The surface covered by the binder on 2-amino-4-hydroxy-6-hydroxymethyldihydropteridine diphosphokinase, a folate pathway enzyme from Bacillales, combines an acidic patch, spread over a helix and a strand, with loops bearing aromatic residues, prolines and arginines.

Target sequence: MVQAYLGLGSNIGNRYKQLMQAIDILDHFDGIKVTQVSPIYETAPVGYTEQPQFLNLCVEINTQLTPRELLNCCLETEKQLHRVREVRWGPRTLDVDILLYGDDIIELDQLTIPHPRMTERAFVLIPLNDIASTKIEPHSKQTIGNLVKADDSVKKYKQ

Starting nanobody: QWQLVESGGGLVQAGGSLRLSCTASGFSIRHESMGWYRQTAGNEREWVAFIRSRGSTYYADSVEGRFTISRDNAKNTVYLQMNSLKPEDTAVYYCAAAERGDYGYYEPQYWGQGTPVTVSS

A model of the two together, with the target as the first chain:
């Protein structure tokens, strides 16, 4: 059993429903158990855009899967929910990314863990801090709580 | 600072194939999301294909099943393999990158100069 953390984001259709469906799909894979779900946050887009804002959350899982097998489940989850698209500027997507896998540092051709951008992104760190504030990020050796910074563009989503 | 250079366009008969390339400089594509767009005369650019840093791919309905986007991080290059080309695929094709990569990046900020593709009937 390895404790892992996933980042989920959706800017398509009913964004809340997409996120809940993604969590359900993930929890039903053999070898994955969702153990915590963060609050949902809404992130303002960068620059001018006609796209809706993303909703983001993080989940904690326990898994028996290898990092590659877990990636395949993330990709399958995205595929099952991918059906809606935006024509002008690109896909409106559900995104499921691996942020952390135990304490491991993994660098494969299409799989980098910890996620290479997680410490730069408030829309990742803020929800992750809600469920994993004491988890140590392997590169910096700092806790998520020490890495997180306030960011006015990331606001709790009210439902 | 970021530059994108497309190549591989040209004239091809309907049913034919072309492979477009987009080489980036000033940044590594390894952690970036990349896309292909196209524009016909008098119209706005339209999205064609998108690839995330971790390999997830997405396609516009008009090209799904015929086009394949791929990346070669070692060459800092993104490709668009275009098969079963139709006259309606005639356009200038642009490569694009979004600053800051995955999550929350909706509109490309950097564009190449484009490579023209003409599909004859």
């Amino acid at each position: 059993m390895v404790q892992a953390y996933l980042g989920l984001g959706s800017n398509i259709g009913n964004r809340y429903k997409q996120l809940m469906q993604a969590i359900d799909i993930l929890d039903h894979f053999d070898g994955i158990k969702v153990t915590q779900v963060s609050p949902i946050y809404e992130t303002a887009p960068v620059g001018y855009t006609e796209q809706p804002q993303f909703l983001n959350l993080c989940v904690e899982i326990n898994t028996q899967l290898t990092p590659r097998e877990l990636l395949n489940c993330c990709l399958e989850t995205e595929k099952q929910l991918h059906r809606v698209r935006e024509v002008r500027w690109g896909p409106r997507t559900l995104d499921v990314d691996i942020l952390l896998y135990g304490d491991d540092i993994i660098e494969l051709d299409q799989l980098t863990i910890p996620h290479p951008r997680m410490t730069e992104r408030a829309f990742v760190l803020i929800p992750l801090n809600d469920i994993a504030s004491t988890k140590i990020e392997p590169h910096s050796k700092q806790t998520i709580g020490n890495l997180v910074k306030a960011d006015d563009s990331v606001k709790k989503y009210k439902q | 600072q970021w530059q994108l250079v497309e190549s591989g366009g040209g004239l091809v008969q309907a049913g034919g194939s072309l492979r477009l390339s987009c080489t980036a400089s000033g940044f590594s594509i390894r952690h970036e999301s990349m896309g292909w767009y196209r524009q016909t005369a008098g119209n706005e650019r339209e999205w064609v294909a998108f690839i995330r840093s971790r390999g997830s791919t997405y396609y516009a309905d008009s090209v799904e099943g015929r086009f394949t986007i791929s990346r070669d991080n070692a060459k800092n290059t993104v490709y668009l393999q275009m098969n079963s080309l139709k006259p309606e695929d005639t356009a200038v094709y642009y490569c694009a990158a979004a600053e800051r990569g995955d999550y929350g990046y909706y509109e490309p900020q950097y564009w190449g100069q484009g490579t023209p593709v003409t599909v004859s009937s």

All structures and binding effects described here are computed predictions, not experimental measurements. Residues are numbered sequentially along each chain, without an antibody numbering scheme. Each candidate mutates the parent sequence, the best binder so far, and replaces it only if the modelled interface improves.

## Candidate 1

With R52S+G104D, the modelled interface deteriorates. In the binder's CDR2, Arg52 forms salt bridges with the target's acidic patch of Glu78, Asp95 and Asp97, while Gly104 in CDR3 grazes target Phe54. Serine cannot supply that positive charge, a plausible cause, although the candidate has no reliable pose.

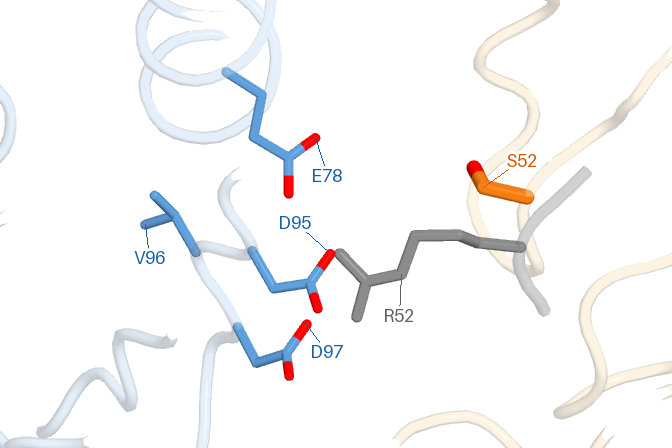
R52S is shown with the old side chain in gray, the new in orange, and target Glu78, Asp95 and Asp97 in blue. In every panel, a dashed line is a polar contact in that particular model; the text follows the consensus of the predictions, so the two can differ.

## Candidate 2

H31Q+R52N+R54L+P108I is less likely to bind, by the model. It removes both CDR2 arginines facing the acidic patch and alters residues resting on target Pro116 and Trp89. The new contacts are uncertain, but lost charge pairing probably contributes.

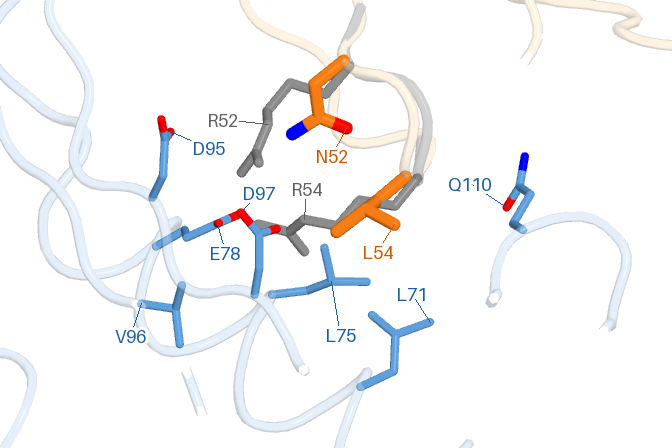
R54L and R52N are laid onto the parent pose near target Glu78, Asp95 and Asp97.

## Candidate 3

S56I+Y58P lowers the predicted likelihood of binding. Binder Ser56 makes only glancing contact, whereas Tyr58 lies against target His82, Pro91 and Thr93. Proline removes that aromatic surface and may distort CDR2, though no dependable pose confirms this.

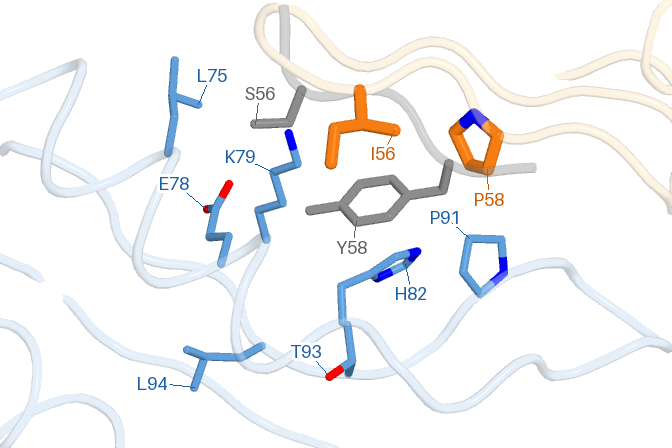
Y58P and S56I appear with target Glu78, His82, Pro91 and Thr93.

## Candidate 4

Under R30L+R100W, the modelled interface deteriorates. Binder Arg30, in CDR1, hydrogen bonds to the backbone of target Leu108, and the backbone of Arg100, in CDR3, bonds to target Arg121. Hydrophobic replacements may suit these polar surroundings poorly, but their placement is unresolved.

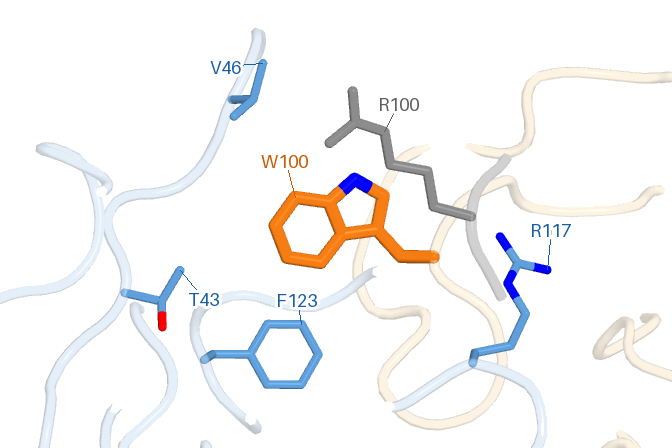
R100W is drawn with target Thr43, Val46, Arg117 and Phe123.

## Candidate 5

F50L+G101M leaves predicted binding about level. In the parent sequence, Phe50 of CDR2 rests on target Pro91, and Gly101 of CDR3 brushes target Arg121. The candidate cannot be placed confidently, so contacts do not explain the tolerance.

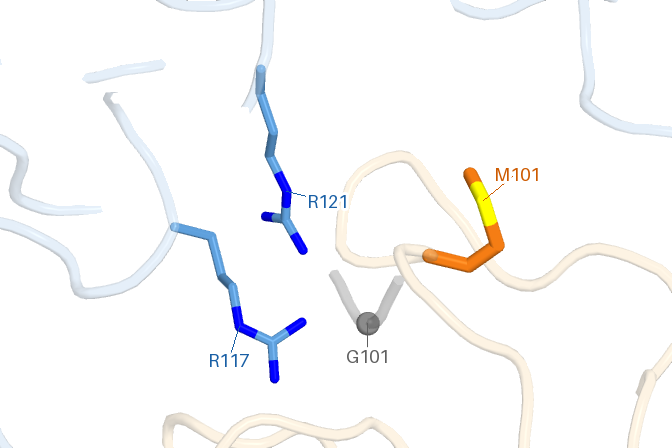
G101M is laid onto the parent pose beside target Arg117 and Arg121.

## Candidate 6

E32Y+R54K+Y59F+G104A is about as likely to bind as the parent sequence, by the model. Binder Lys54 preserves the salt bridges to target Glu78 and Asp97, and position 59 stays marginal. Binder Tyr32 gives up a salt bridge to target Arg117 while Ala104 gains packing against target Phe54, changes that may offset each other.

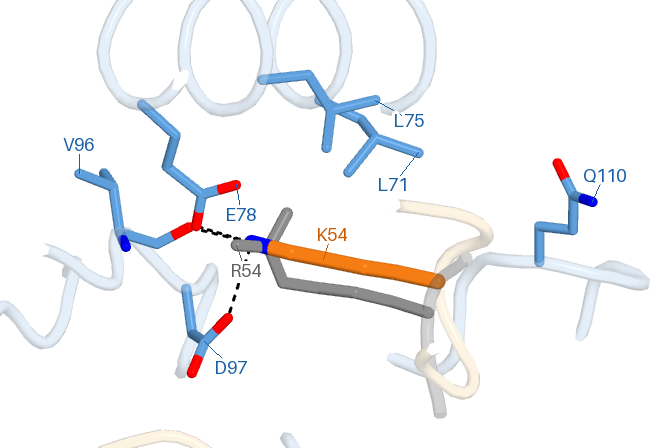
R54K is shown among target Leu75, Glu78, Val96 and Asp97.

## Candidate 7

After D102F+Y103G, the modelled interface holds steady. The binder loses the Tyr103 ring from target Asp97, Phe123 and Val124, but its new Phe102 reaches those same residues, and its Gly103 backbone bonds to target Asp95. One CDR3 aromatic apparently stands in for another.

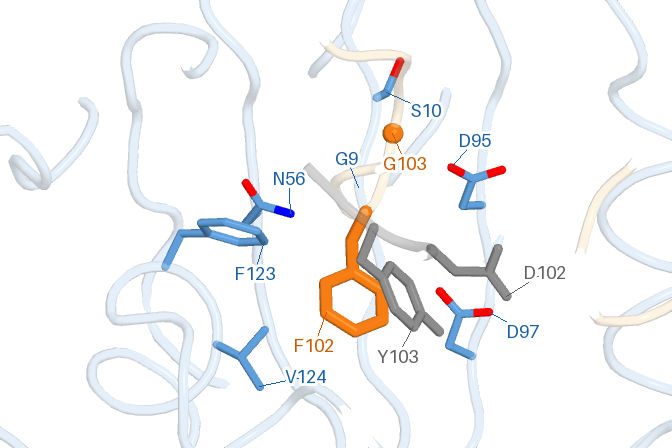
D102F and Y103G appear near target Asp95, Asp97 and Phe123, with the old binder laid onto the new pose.

## Candidate 8

R52E+Y58S+R100Q+Y106W makes binding less likely in the model. Glutamate at binder position 52 would face the acidic patch, and serine drops the Tyr58 ring. Repulsion and lost packing are reasonable suspects, but four mutations and an uncertain pose prevent attribution.

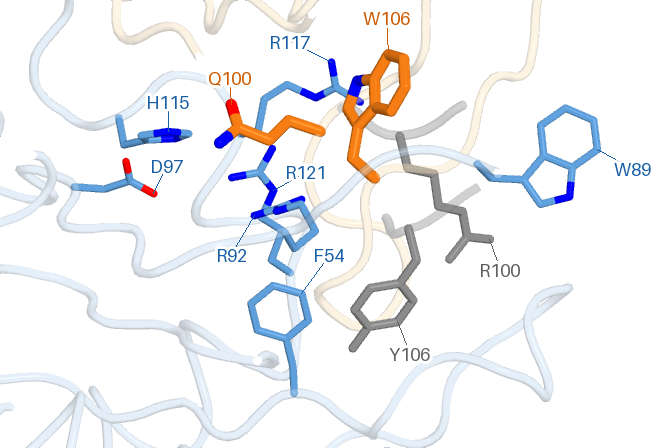
Y106W and R100Q are drawn with target Phe54, Trp89, Arg117 and Arg121.

## Candidate 9

With H31Y+S53Y+R54N+E99D, the modelled interface improves, and this becomes the parent sequence. Where binder Ser53 has no stable contact, Tyr53 hydrogen bonds to target Asp97 and His115 and lies against Pro116. In CDR1, Tyr31 retains target Pro116 and adds Thr112. The binder's Asn54 surrenders the arginine's salt bridges, and its Asp99 only skims target Arg117. The tyrosines plausibly outweigh the lost charge, although neither is tested alone.

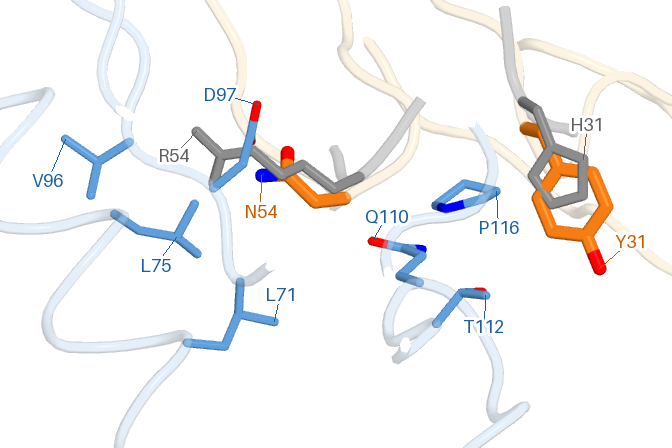
R54N and H31Y are shown with target Leu75, Asp97, Thr112 and Pro116.

## Candidate 10

G104V+E107M has little net effect on predicted binding. Binder Val104 settles against target Pro45 and Phe54, while binder position 107 moves from target Trp89 to Tyr48. The neighbouring binder Pro108 also leaves Trp89, suggesting that packing is merely redistributed.

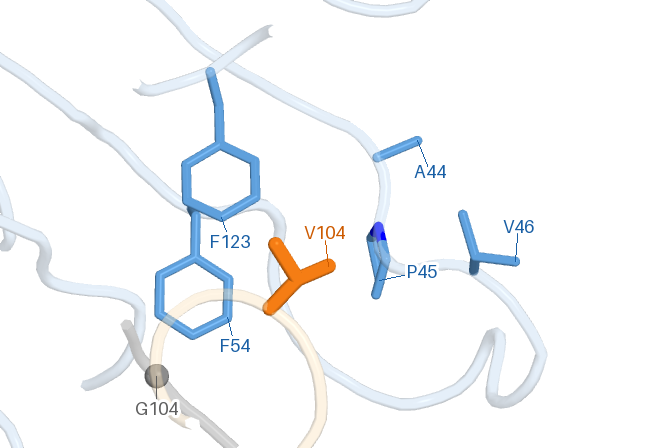
G104V appears near target Pro45 and Phe54, with the old binder laid onto the new pose.

## Candidate 11

For N54H+Y105F, the modelled interface is comparable to the parent's. Binder His54 gains contact with Leu71 and Leu75 on the target helix, but Phe105 loses the tyrosine's packing against target Ile12, Gln51 and Trp89. A CDR2 gain may thus balance a CDR3 loss.

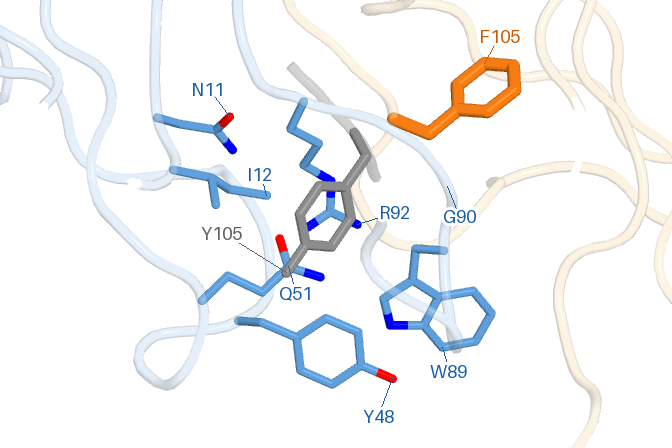
Y105F is drawn with target Ile12, Gln51, Trp89 and Arg92.

## Candidate 12

F50Y+R52W+G101W+Y105H is far less likely to bind, by the model. The salt bridges of binder Arg52 are forfeited again, and a bulky ring replaces Gly101, whose backbone bonds to target Arg92. Lost charge and crowding may combine, but no trustworthy pose emerges.

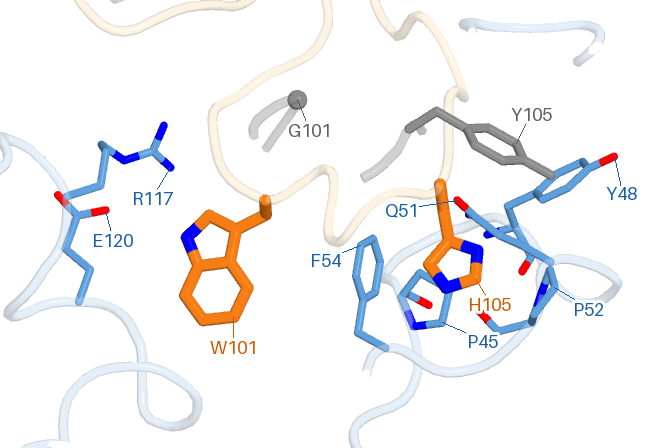
Y105H and G101W are laid onto the parent pose near target Tyr48, Gln51, Phe54 and Arg117.

## Candidate 13

G55S+D102M causes the modelled interface to deteriorate. Methionine cannot keep the salt bridge between binder Asp102 and target Arg121, and serine may restrict the CDR2 backbone near target Gln110. With the pose in doubt, either could matter.

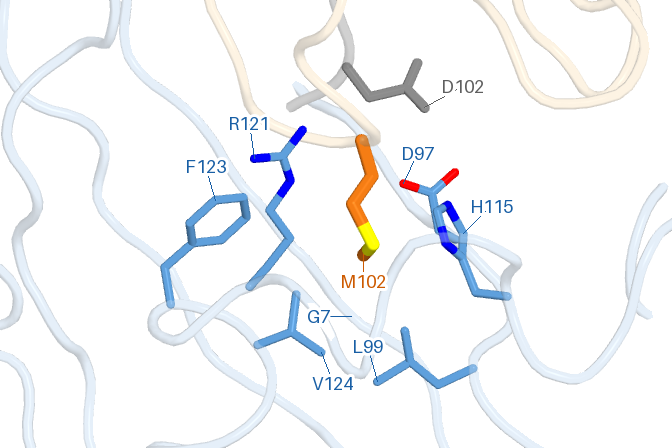
D102M is shown with target His115, Arg121 and Phe123.

## Candidate 14

Y31N+Y105L leaves the predicted likelihood of binding essentially unchanged. Binder Asn31 keeps target Pro116 but releases Thr112, and Leu105 trades the tyrosine's partners for target Pro52. Neither ring seems indispensable in this background.

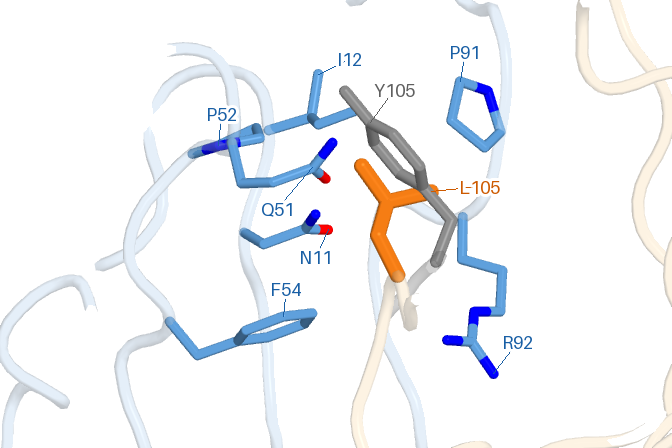
Y105L appears with target Ile12, Gln51 and Pro52.

## Candidate 15

E32P+Y53F is less likely to bind, according to the model. Proline removes the binder's charge partner for target Arg117, and phenylalanine lacks the hydroxyl that bonds to target Asp97 and His115. Since candidate 6 tolerates losing Glu32, the missing hydroxyl or proline's rigidity seems the likelier cause, though the structure is uncertain.

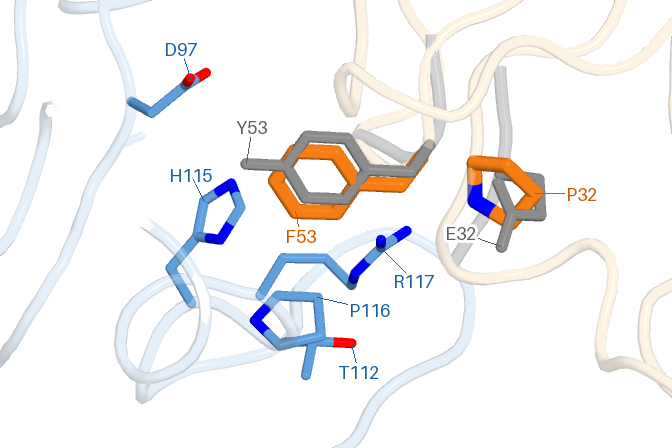
Y53F and E32P are drawn with target Asp97, His115 and Arg117.

## Candidate 16

Under A98M+Y103G, the modelled interface improves, and both CDR3 mutations enter the parent sequence. Binder Met98 makes a new contact with target Pro91, while Gly103 abandons the tyrosine's extensive contacts around target Asp95, Asp97 and Phe123. The pose shifts: binder Tyr31 gains a hydrogen bond to target Glu107, and framework Tyr37 and Glu44 lose packing on target Trp89 and a salt bridge to Arg88, respectively. Removing the ring may allow a better overall fit.

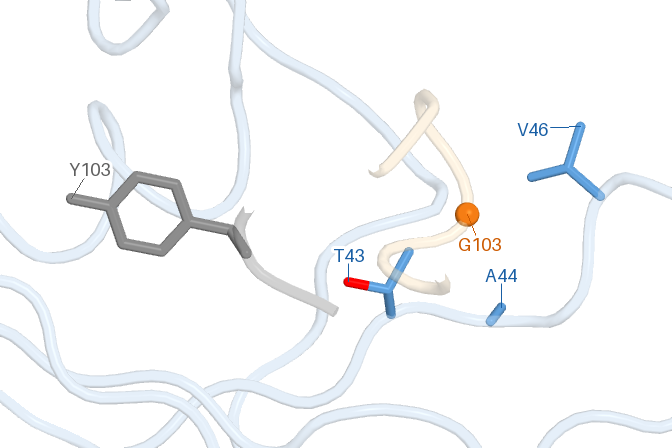
Y103G appears near target Thr43, Ala44 and Val46, with the old binder laid onto the new pose.

## Candidate 17

S28T+Y105P is far more likely to bind, by the model, and is carried forward. Binder Thr28, like the serine it replaces in CDR1, has no stable target contact. Binder Pro105 keeps target Gln51 but loses Thr49, and binder Tyr53 gains packing against target Asp97. These modest changes do not explain so large a gain; proline may stiffen CDR3 in a favorable shape.

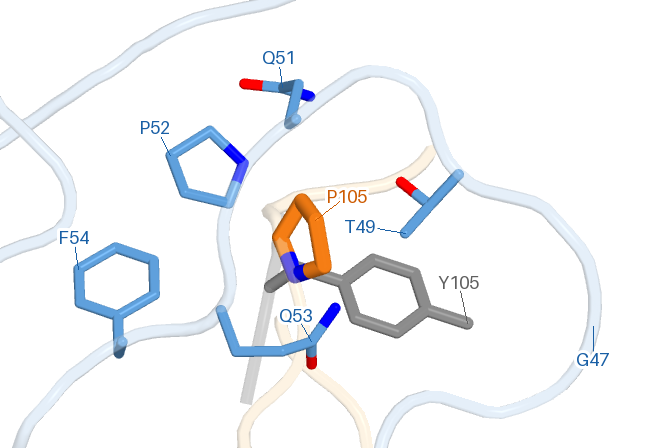
Y105P is shown with target Thr49, Gln51, Pro52 and Phe54.

## The resulting interface

Candidate 17 is the best design overall, with a confidently modelled interface and a far higher predicted likelihood of binding than the start. It carries S28T+H31Y+S53Y+R54N+A98M+E99D+Y103G+Y105P.

Final sequence: QWQLVESGGGLVQAGGSLRLSCTASGFTIRYESMGWYRQTAGNEREWVAFIRYNGSTYYADSVEGRFTISRDNAKNTVYLQMNSLKPEDTAVYYCAAMDRGDGGPYEPQYWGQGTPVTVSS

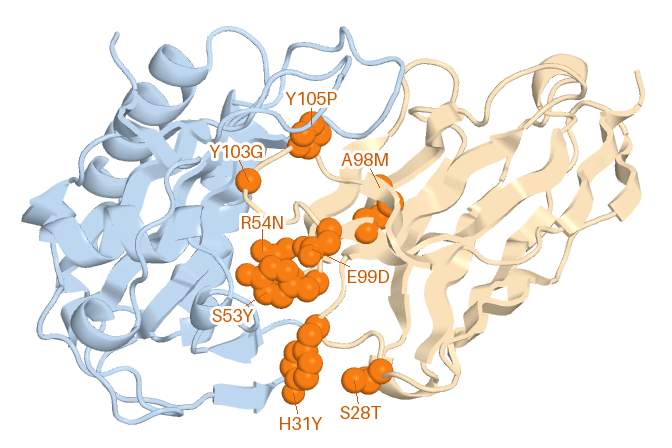
The whole final complex shows the target in pale blue and the binder in pale orange, with side chains that differ from the start as orange spheres.

The predictions favor a binder with arginine at position 52, facing target Glu78, Asp95 and Asp97, and tyrosine at 53, offering a ring and a hydroxyl to target Asp97 and His115. Around this center, binder Tyr31 covers target Pro116, binder Tyr58 meets target His82 and Thr93, and the binder's Trp47, Phe50, Met98 and Tyr106 provide hydrophobic surface for target Pro91. Complementary charges complete the final model, with binder Arg30, Glu32, Asp99 and Arg100 pairing with target Glu107, Arg117, Arg121 and Asp95, respectively.

In CDR3, the predictions favor glycine at 103 and proline at 105, though each arrives with a second mutation. They disfavor every combination that replaces Arg52, removes the ring at 58 or strips the hydroxyl from 53, making these the clearest changes to avoid.